Biochemist: Which surface of the target, an EVE domain-containing protein from Halobacteria, does this minibinder cover?

Target: MAYFWLNQKETDGSNYYDEIGEVYHYRENTPGYTQLSAGDEFVYYRPGECKLFGTGEIDRIEKETRNPDADSAVVEYFAHIISYQPFDPPIHLRDNPGVTDEISFLREKPGLTGVPQHSIHQISREDFETILAAAEKQTEAAELTEKQENL

Starting binder: QVPLSSLSVRERLNAAQAARALRRRRRAVGGDPAGRERAAREVVEKYRDQDKSLARYLSFDEYRDLVLQLA

Modelled complex:
């Protein structure tokens, strides 16, 4: 079992069939595409917004060849997700230097220059657990604020 | 009573989110005892089943007590 940072961009529609918490879609040319396996756990990262927004487990990976008779046939991969938990609130990395200082590939690097550029990036168990602990702490902090505001 | 130190980080995150969800629903219901009990049951049912590891180790009552403690 391995742990992953998955870049999940808002899709442009017709070229990607992602469903948040249900399916992570990728292609045979995606960097890291051979690394995901059933049983692996992940965190979602949204580029642009620079946020970690959920975690889940890969249940199974389905592959399908598009245009099988063409010279440009492409293998599509559909990683089916279970046990999905959205982070509420998300971890906004720009607003959380305490979090980025504790993640091995982000700490001591200015301006989030350590954020993986590849869609599928294997991370350590320690980094994965650091992220989930930060999400837990943010959930607890938001709860405490809501109790104090009595709104 | 389940100690937090016996839980994985994923299980702690799940429980924290369940507790926050319960508090939100109880604020919407107010002081009605039947409504508060219904909110607790519904949150417990939803969040306990989201994590297959958690549902394997904690009974409904154990998980409910954990969520109530955190809320």
């Amino acid at each position: 079992m391995a742990y992953f940072w998955l870049n999940q961009k808002e899709t442009d529609g017709s070229n990607y069939y992602d469903e948040i918490g249900e399916v992570y879609h990728y292609r045979e040319n995606t960097p890291g595409y051979t690394q995901l396996s059933a049983g692996d756990e992940f965190v979602y990262y949204r580029p642009g917004e620079c946020k970690l927004f959920g975690t889940g487990e890969i249940d199974r990976i389905e592959k399908e060849t598009r245009n099988p008779d063409a010279d440009s046939a492409v293998v599509e991969y559909f990683a089916h997700i279970i046990s999905y938990q959205p982070f509420d609130p998300p971890i906004h990395l720009r607003d959380n230097p305490g979090v980025t200082d504790e993640i091995s590939f982000l700490r001591e690097k200015p301006g989030l220059t350590g954020v993986p550029q590849h869609s599928i990036h294997q991370i350590s168990r320690e980094d994965f657990e650091t992220i989930l602990a930060a999400a837990e702490k943010q959930t607890e902090a938001a709860e405490l604020t809501e109790k104090q505001e009595n709104l | 009573q389940v100690p937090l130190s016996s839980l994985s980080v994923r299980e702690r995150l799940n429980a924290a989110q369940a507790a926050r969800a319960l508090r939100r629903r109880r604020r919407a219901v107010g002081g009605d005892p039947a409504g508060r009990e219904r909110a607790a049951r519904e949150v417990v049912e939803k969040y306990r089943d989201q994590d297959k590891s958690l549902a394997r180790y904690l009974s409904f009552d154990e998980y409910r007590d954990l969520v109530l403690q955190l809320a």

Structural biologist: Its first helix lies along the target's acidic C-terminal helix, a neighboring loop and nearby strands. All structures and outcomes here are predictions and may not reflect real binding. Mutations always name binder residues; the partners they touch are the target's.

Biochemist: The first candidate combines V9R, N14F, R24K and L54N. V9 touches E129, L132 and A133, N14 hydrogen-bonds to Q85, R24 pairs with D88 and E146, and L54 has no steady partner. How does binding compare?

Structural biologist: It is predicted to bind far worse, with no reliable placement. No single mutation can be blamed.

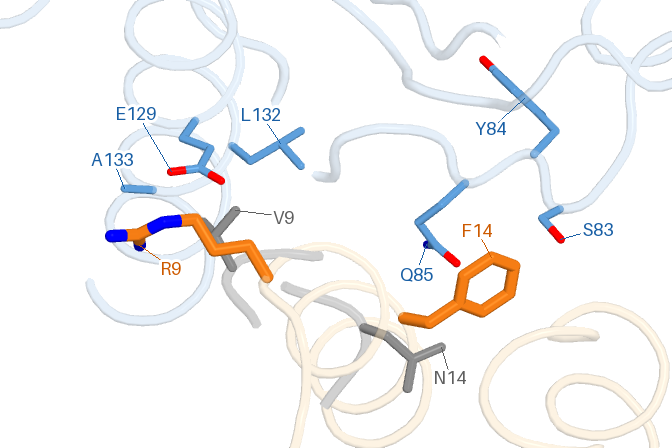
V9R and N14F near target Q85, E129 and L132, with old side chains gray, new ones orange and target residues blue. Only one of the repeated predictions is pictured each time, with dashes for its possible hydrogen bonds; the text follows the consensus of the predictions, so the two can differ.

Biochemist: R10 forms a salt bridge with E41 and hydrogen-bonds to T55 and the G56 and S83 backbones. How does R10M fare?

Structural biologist: Worse, in the prediction. Methionine rests against T55 and G56 but probably cannot replace arginine's charge and hydrogen bonds.

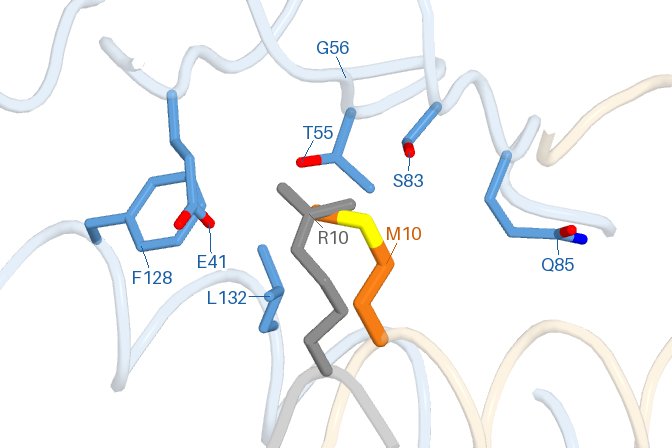
R10M near target E41, T55, G56 and S83.

Biochemist: R26, in the first helix, has no steady partner. Would R26Y mature affinity?

Structural biologist: Yes, predicted affinity improves, making this the best design so far. Tyrosine has no steady partner either, so contacts don't explain the gain.

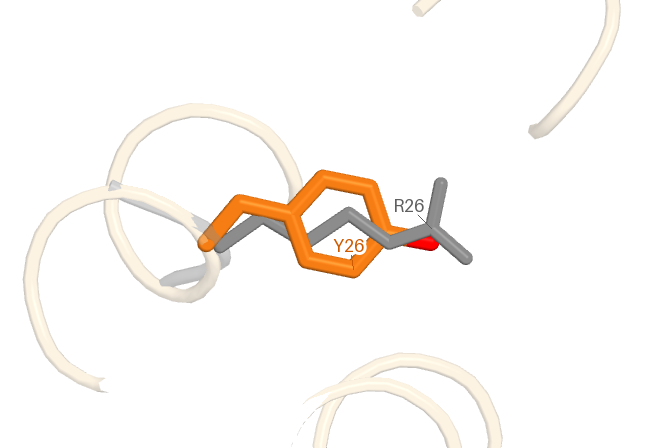
R26Y, with no target residue close enough to draw.

Biochemist: L4, in the opening loop, makes no lasting contact. How does L4R compare with that design?

Structural biologist: Predicted binding is comparable, so it isn't kept. Arginine forms salt bridges with E136 and E140, but exposed ion pairs may barely repay the cost of shedding water.

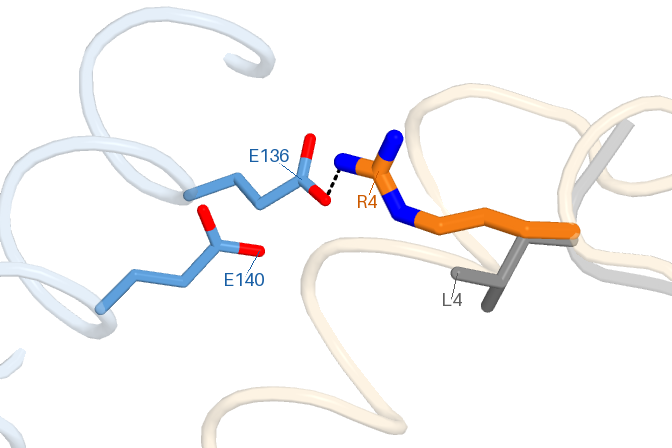
L4R near target E136 and E140.

Biochemist: How does L4R fare alongside S8T, V9P and R23G? S8 has no partner, V9 meets E129, L132 and A133, and R23 pairs with E143 but sits near positive K147.

Structural biologist: Far better, by prediction, and all four carry forward in the best design so far. R4 reaches E136 and E140, T8 has no partner, P9 touches E129 and L132, and binder R10 gains E57 and a backbone bond to Q85. Proline may steady the helix's start, and glycine may relieve repulsion from K147, but the credit belongs to the combination.

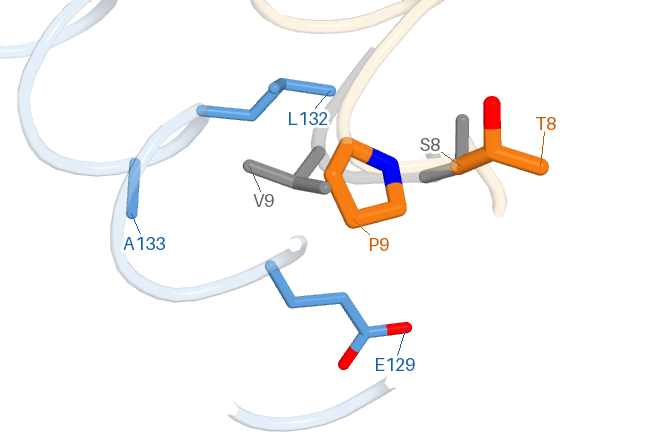
V9P and S8T near target E129, L132 and A133.

Biochemist: Would R10K, L13T, Q17H and R20K together mature affinity? R10 pairs with E41 and E57, L13 nestles against F87, A135 and E136, Q17 bonds to P86's backbone, and R20 pairs with D88 and E146.

Structural biologist: No, predicted affinity falls sharply and the docking becomes uncertain. Lysine preserves charge but not arginine's hydrogen-bonding geometry, one of several possible causes.

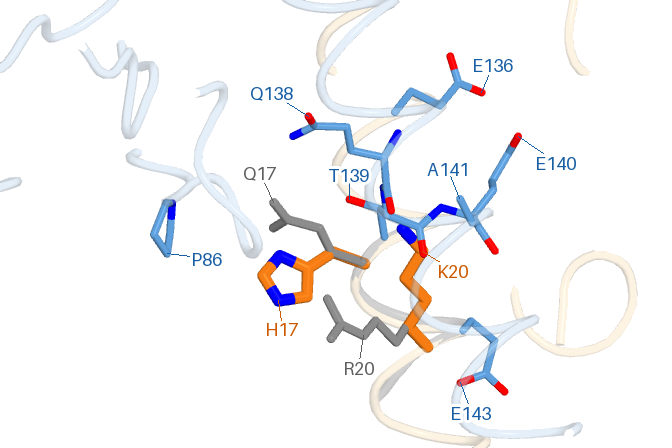
R20K and Q17H, overlaid on the earlier pose, near target P86, T139 and E143.

Biochemist: Y63, in the fourth helix, has no steady target contact. How does Y63L compare?

Structural biologist: It is expected to bind far worse. Leucine has none either, yet binder R10 loses E57, and both R10 and N14 lose backbone bonds to Q85. Perhaps tyrosine supports the fold that positions them.

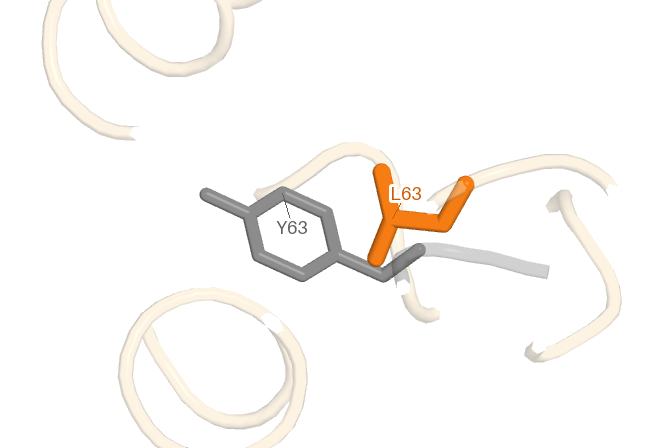
Y63L, with no target residue within drawing range.

Biochemist: N14 makes a backbone hydrogen bond with Q85. How does N14M fare?

Structural biologist: It fares worse in the model. Methionine touches Q85 without that bond, and binder R10 loses E57, Q85 and L132. A small polar residue seems better suited here.

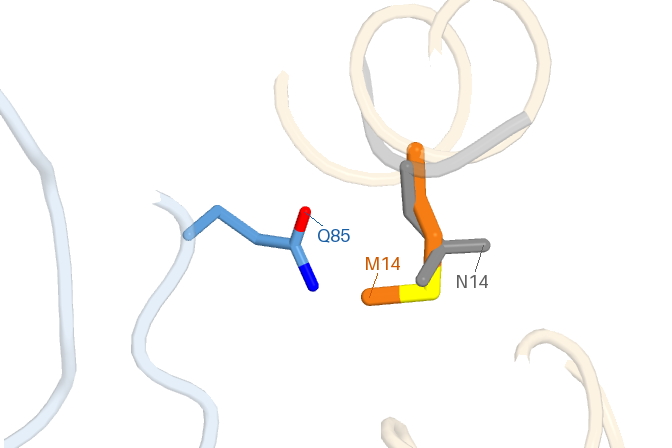
N14M beside target Q85.

Biochemist: Its neighbor A15 has no regular partner. Would A15V mature affinity?

Structural biologist: No, computed affinity stays flat, and alanine remains. Valine finds no partner either.

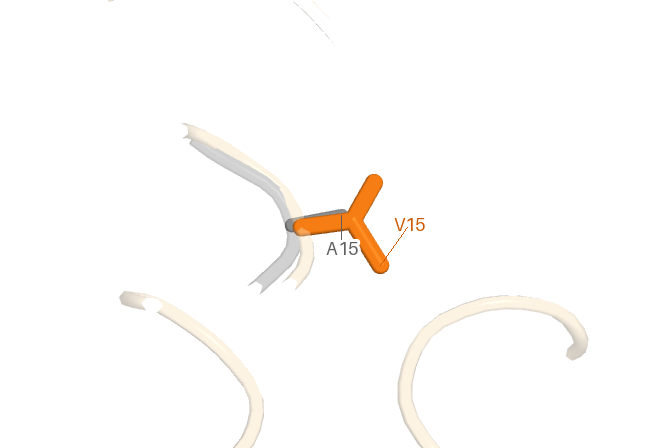
A15V, with no target residue near enough to show.

Biochemist: A16 sits against T139. How does binding compare with A16W?

Structural biologist: It is predicted to be weaker. Tryptophan spreads across E136, T139, E140 and E143, but binder R4 loses E140 and R10 its bond to Q85. The bulky ring probably crowds out better interactions.

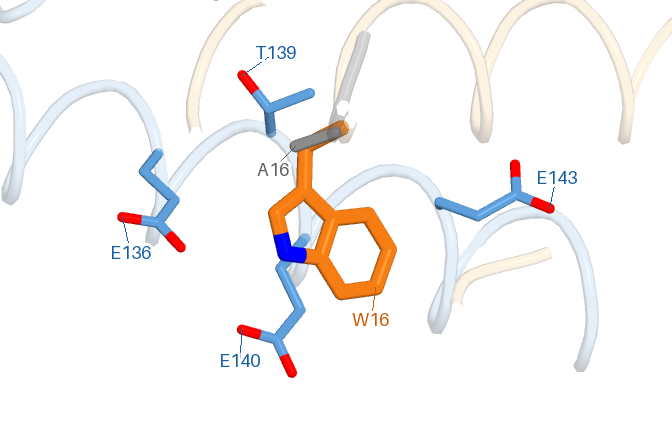
A16W against target E136, T139, E140 and E143.

Biochemist: How do R4L, P9R, A16R and S53N fare together? R4 pairs with E136 and E140, P9 touches E129 and L132, A16 meets T139, and S53 has no partner.

Structural biologist: Far worse, the model suggests. L4 loses its position's salt bridges, although R9 pairs with E129 and E136, R16 with E143, and N53 bonds to E57 and S83. Extra charge pairs apparently don't compensate for what these mutations disturb.

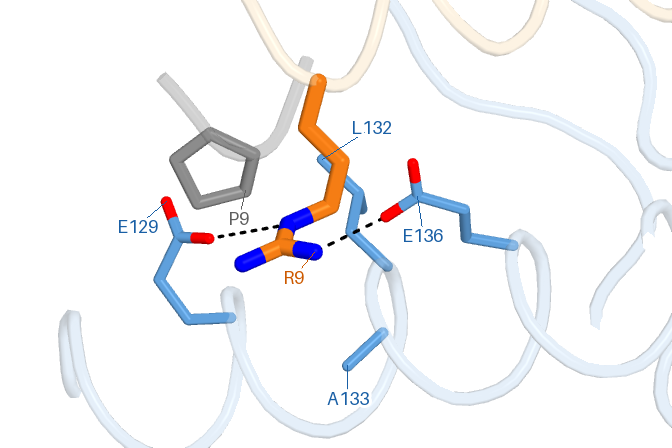
P9R near target E129, L132, A133 and E136.

Biochemist: Would R4L with G23R, R38A and Q50P mature affinity? Besides R4's salt bridges, G23 grazes E143, R38 has no partner, and Q50 bonds to Y84's backbone.

Structural biologist: No, expected affinity erodes greatly. R23 regains a salt bridge with E143, but L4 and P50 lose their contacts and A38 makes none. Proline might also distort the second helix; the causes can't be separated.

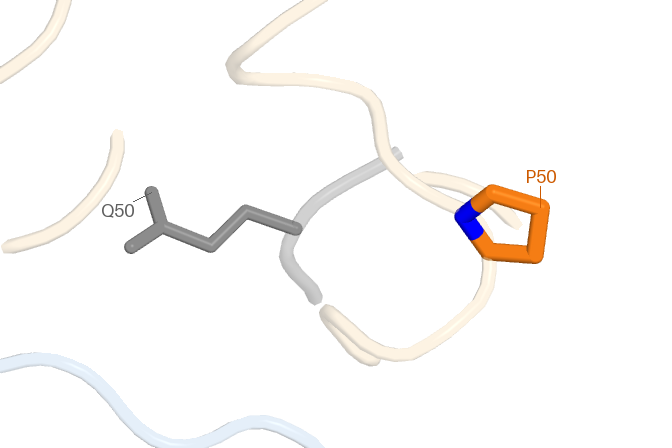
Q50P, with the old binder overlaid on the new pose and no target residue close enough to draw.

Biochemist: Consider R4M, R10H, R12V and D51Y. R4 pairs with E136 and E140, R10 with E41 and E57, and R12 with E136, while D51 brushes S83 and Q85. How does this candidate compare?

Structural biologist: Predicted binding is far worse, with no trustworthy arrangement. Stripping arginines from opposite an acidic surface is a plausible cause.

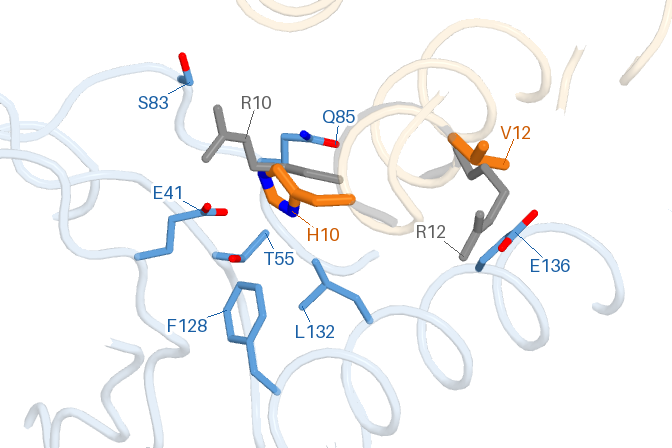
R10H and R12V, overlaid on the earlier pose, near target E41, L132 and E136.

Biochemist: K46, in the second helix, has no lasting contact. How does K46Y fare?

Structural biologist: About equally in the prediction, so lysine stays. Tyrosine gains no partner, and binder Q50 loses its bond to Y84, which suggests that bond is dispensable.

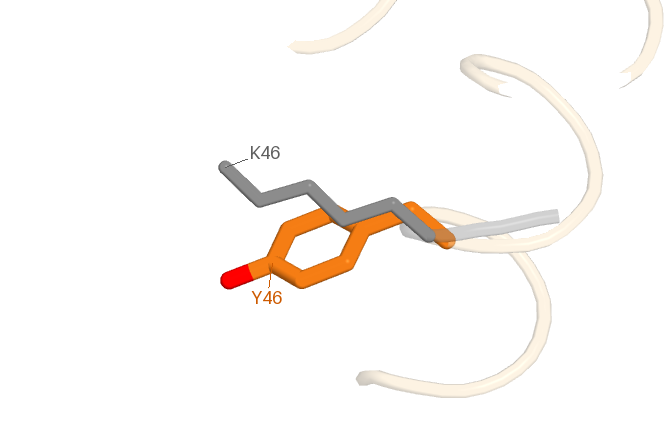
K46Y, with no target residue close enough to show.

Biochemist: G31 lies in a loop, without a target partner. Would G31D mature affinity?

Structural biologist: No, modelled affinity holds level, and glycine is retained. Aspartate also stays clear of the target.

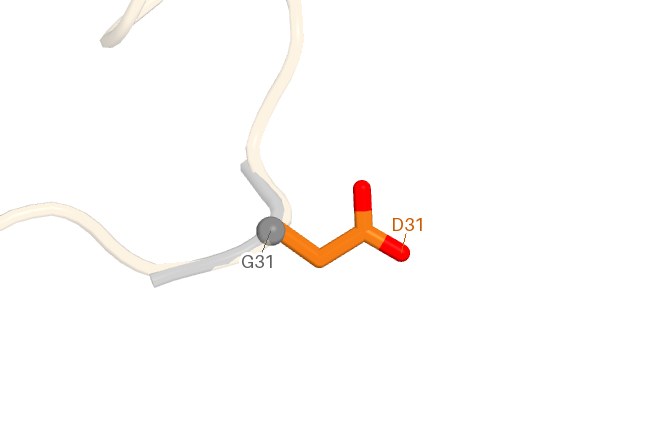
G31D, with no target residue in drawing range.

Biochemist: L13 fits against F87, A135 and E136. How does L13Q compare?

Structural biologist: It is expected to bind far worse, and the model cannot place it confidently. A polar amide probably suits the hydrophobic patch at F87 and A135 poorly.

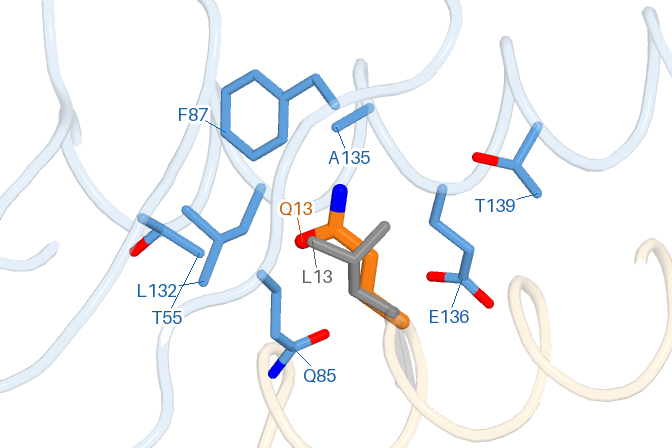
L13Q, overlaid on the earlier pose, near target F87, A135 and E136.

Biochemist: How do A16K, R20K, R24K and D51L fare? A16 meets T139, R20 and R24 both pair with D88 and E146, and D51 skims S83 and Q85.

Structural biologist: Far worse by prediction, with no dependable docking. Positive charge alone appears insufficient, though the lysine swaps aren't isolated from the other mutations.

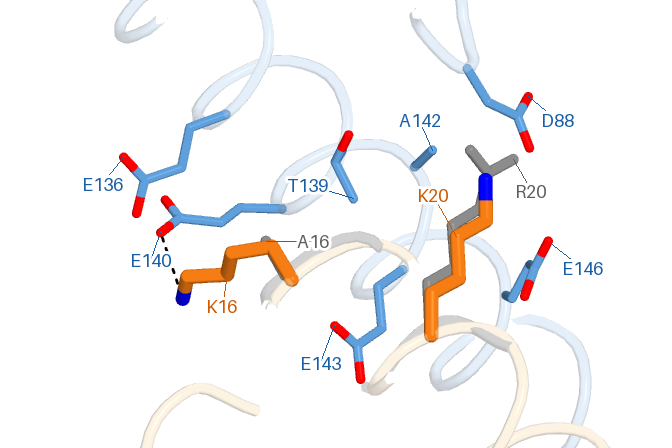
R20K and A16K near target D88, T139, E143 and E146.

Biochemist: R10 pairs with E41 and E57, makes a backbone bond with Q85 and touches L132. Would R10L mature affinity?

Structural biologist: No, predicted affinity declines. Leucine keeps only L132, while binder Q50 and K52 lose their bonds to Y84 and S83. As with methionine, a nonpolar chain probably cannot satisfy this polar site.

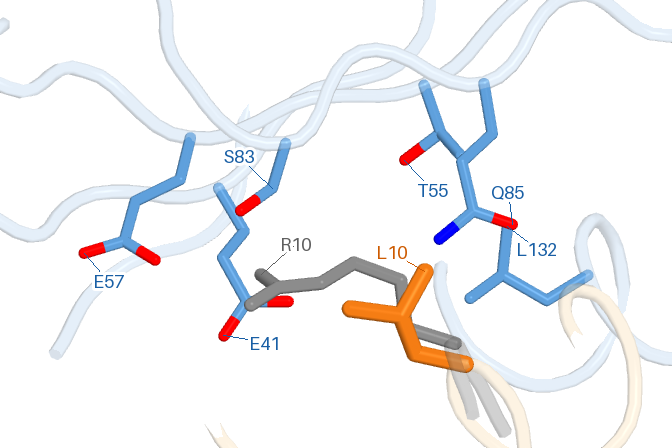
R10L near target E41, E57, Q85 and L132.

Biochemist: Which design is best overall, and what does this target want?

Structural biologist: The one carrying L4R, S8T, V9P, R23G and R26Y, predicted to bind far better than the start: QVPRSSLTPRERLNAAQAARALGRRYRAVGGDPAGRERAAREVVEKYRDQDKSLARYLSFDEYRDLVLQLA

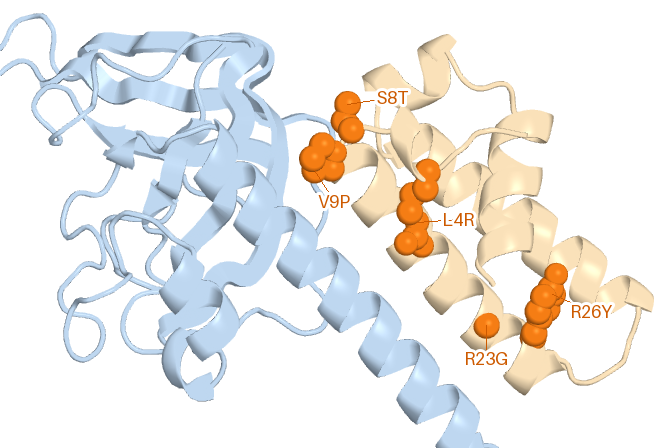
The final complex, with the target pale blue, the binder pale orange and side chains differing from the start as orange spheres.

Structural biologist: The predictions favor a first helix with hydrophobic L13 against target F87 and A135, R10 reaching E41 and E57, small polar N14 beside Q85, and compact A16 against T139. Binder Q17 bonds to the target loop, and R4, R12, R20, R24 and R27 pair with acidic residues, though their individual worth is less certain. R4, T8, P9 and G23 are favored as a set, and tyrosines at binder positions 26 and 63 help without steady target contact. The predictions argue against nonpolar replacements for R10 or N14, a polar residue at 13, bulk at 16, and assuming that more salt bridges mean tighter binding.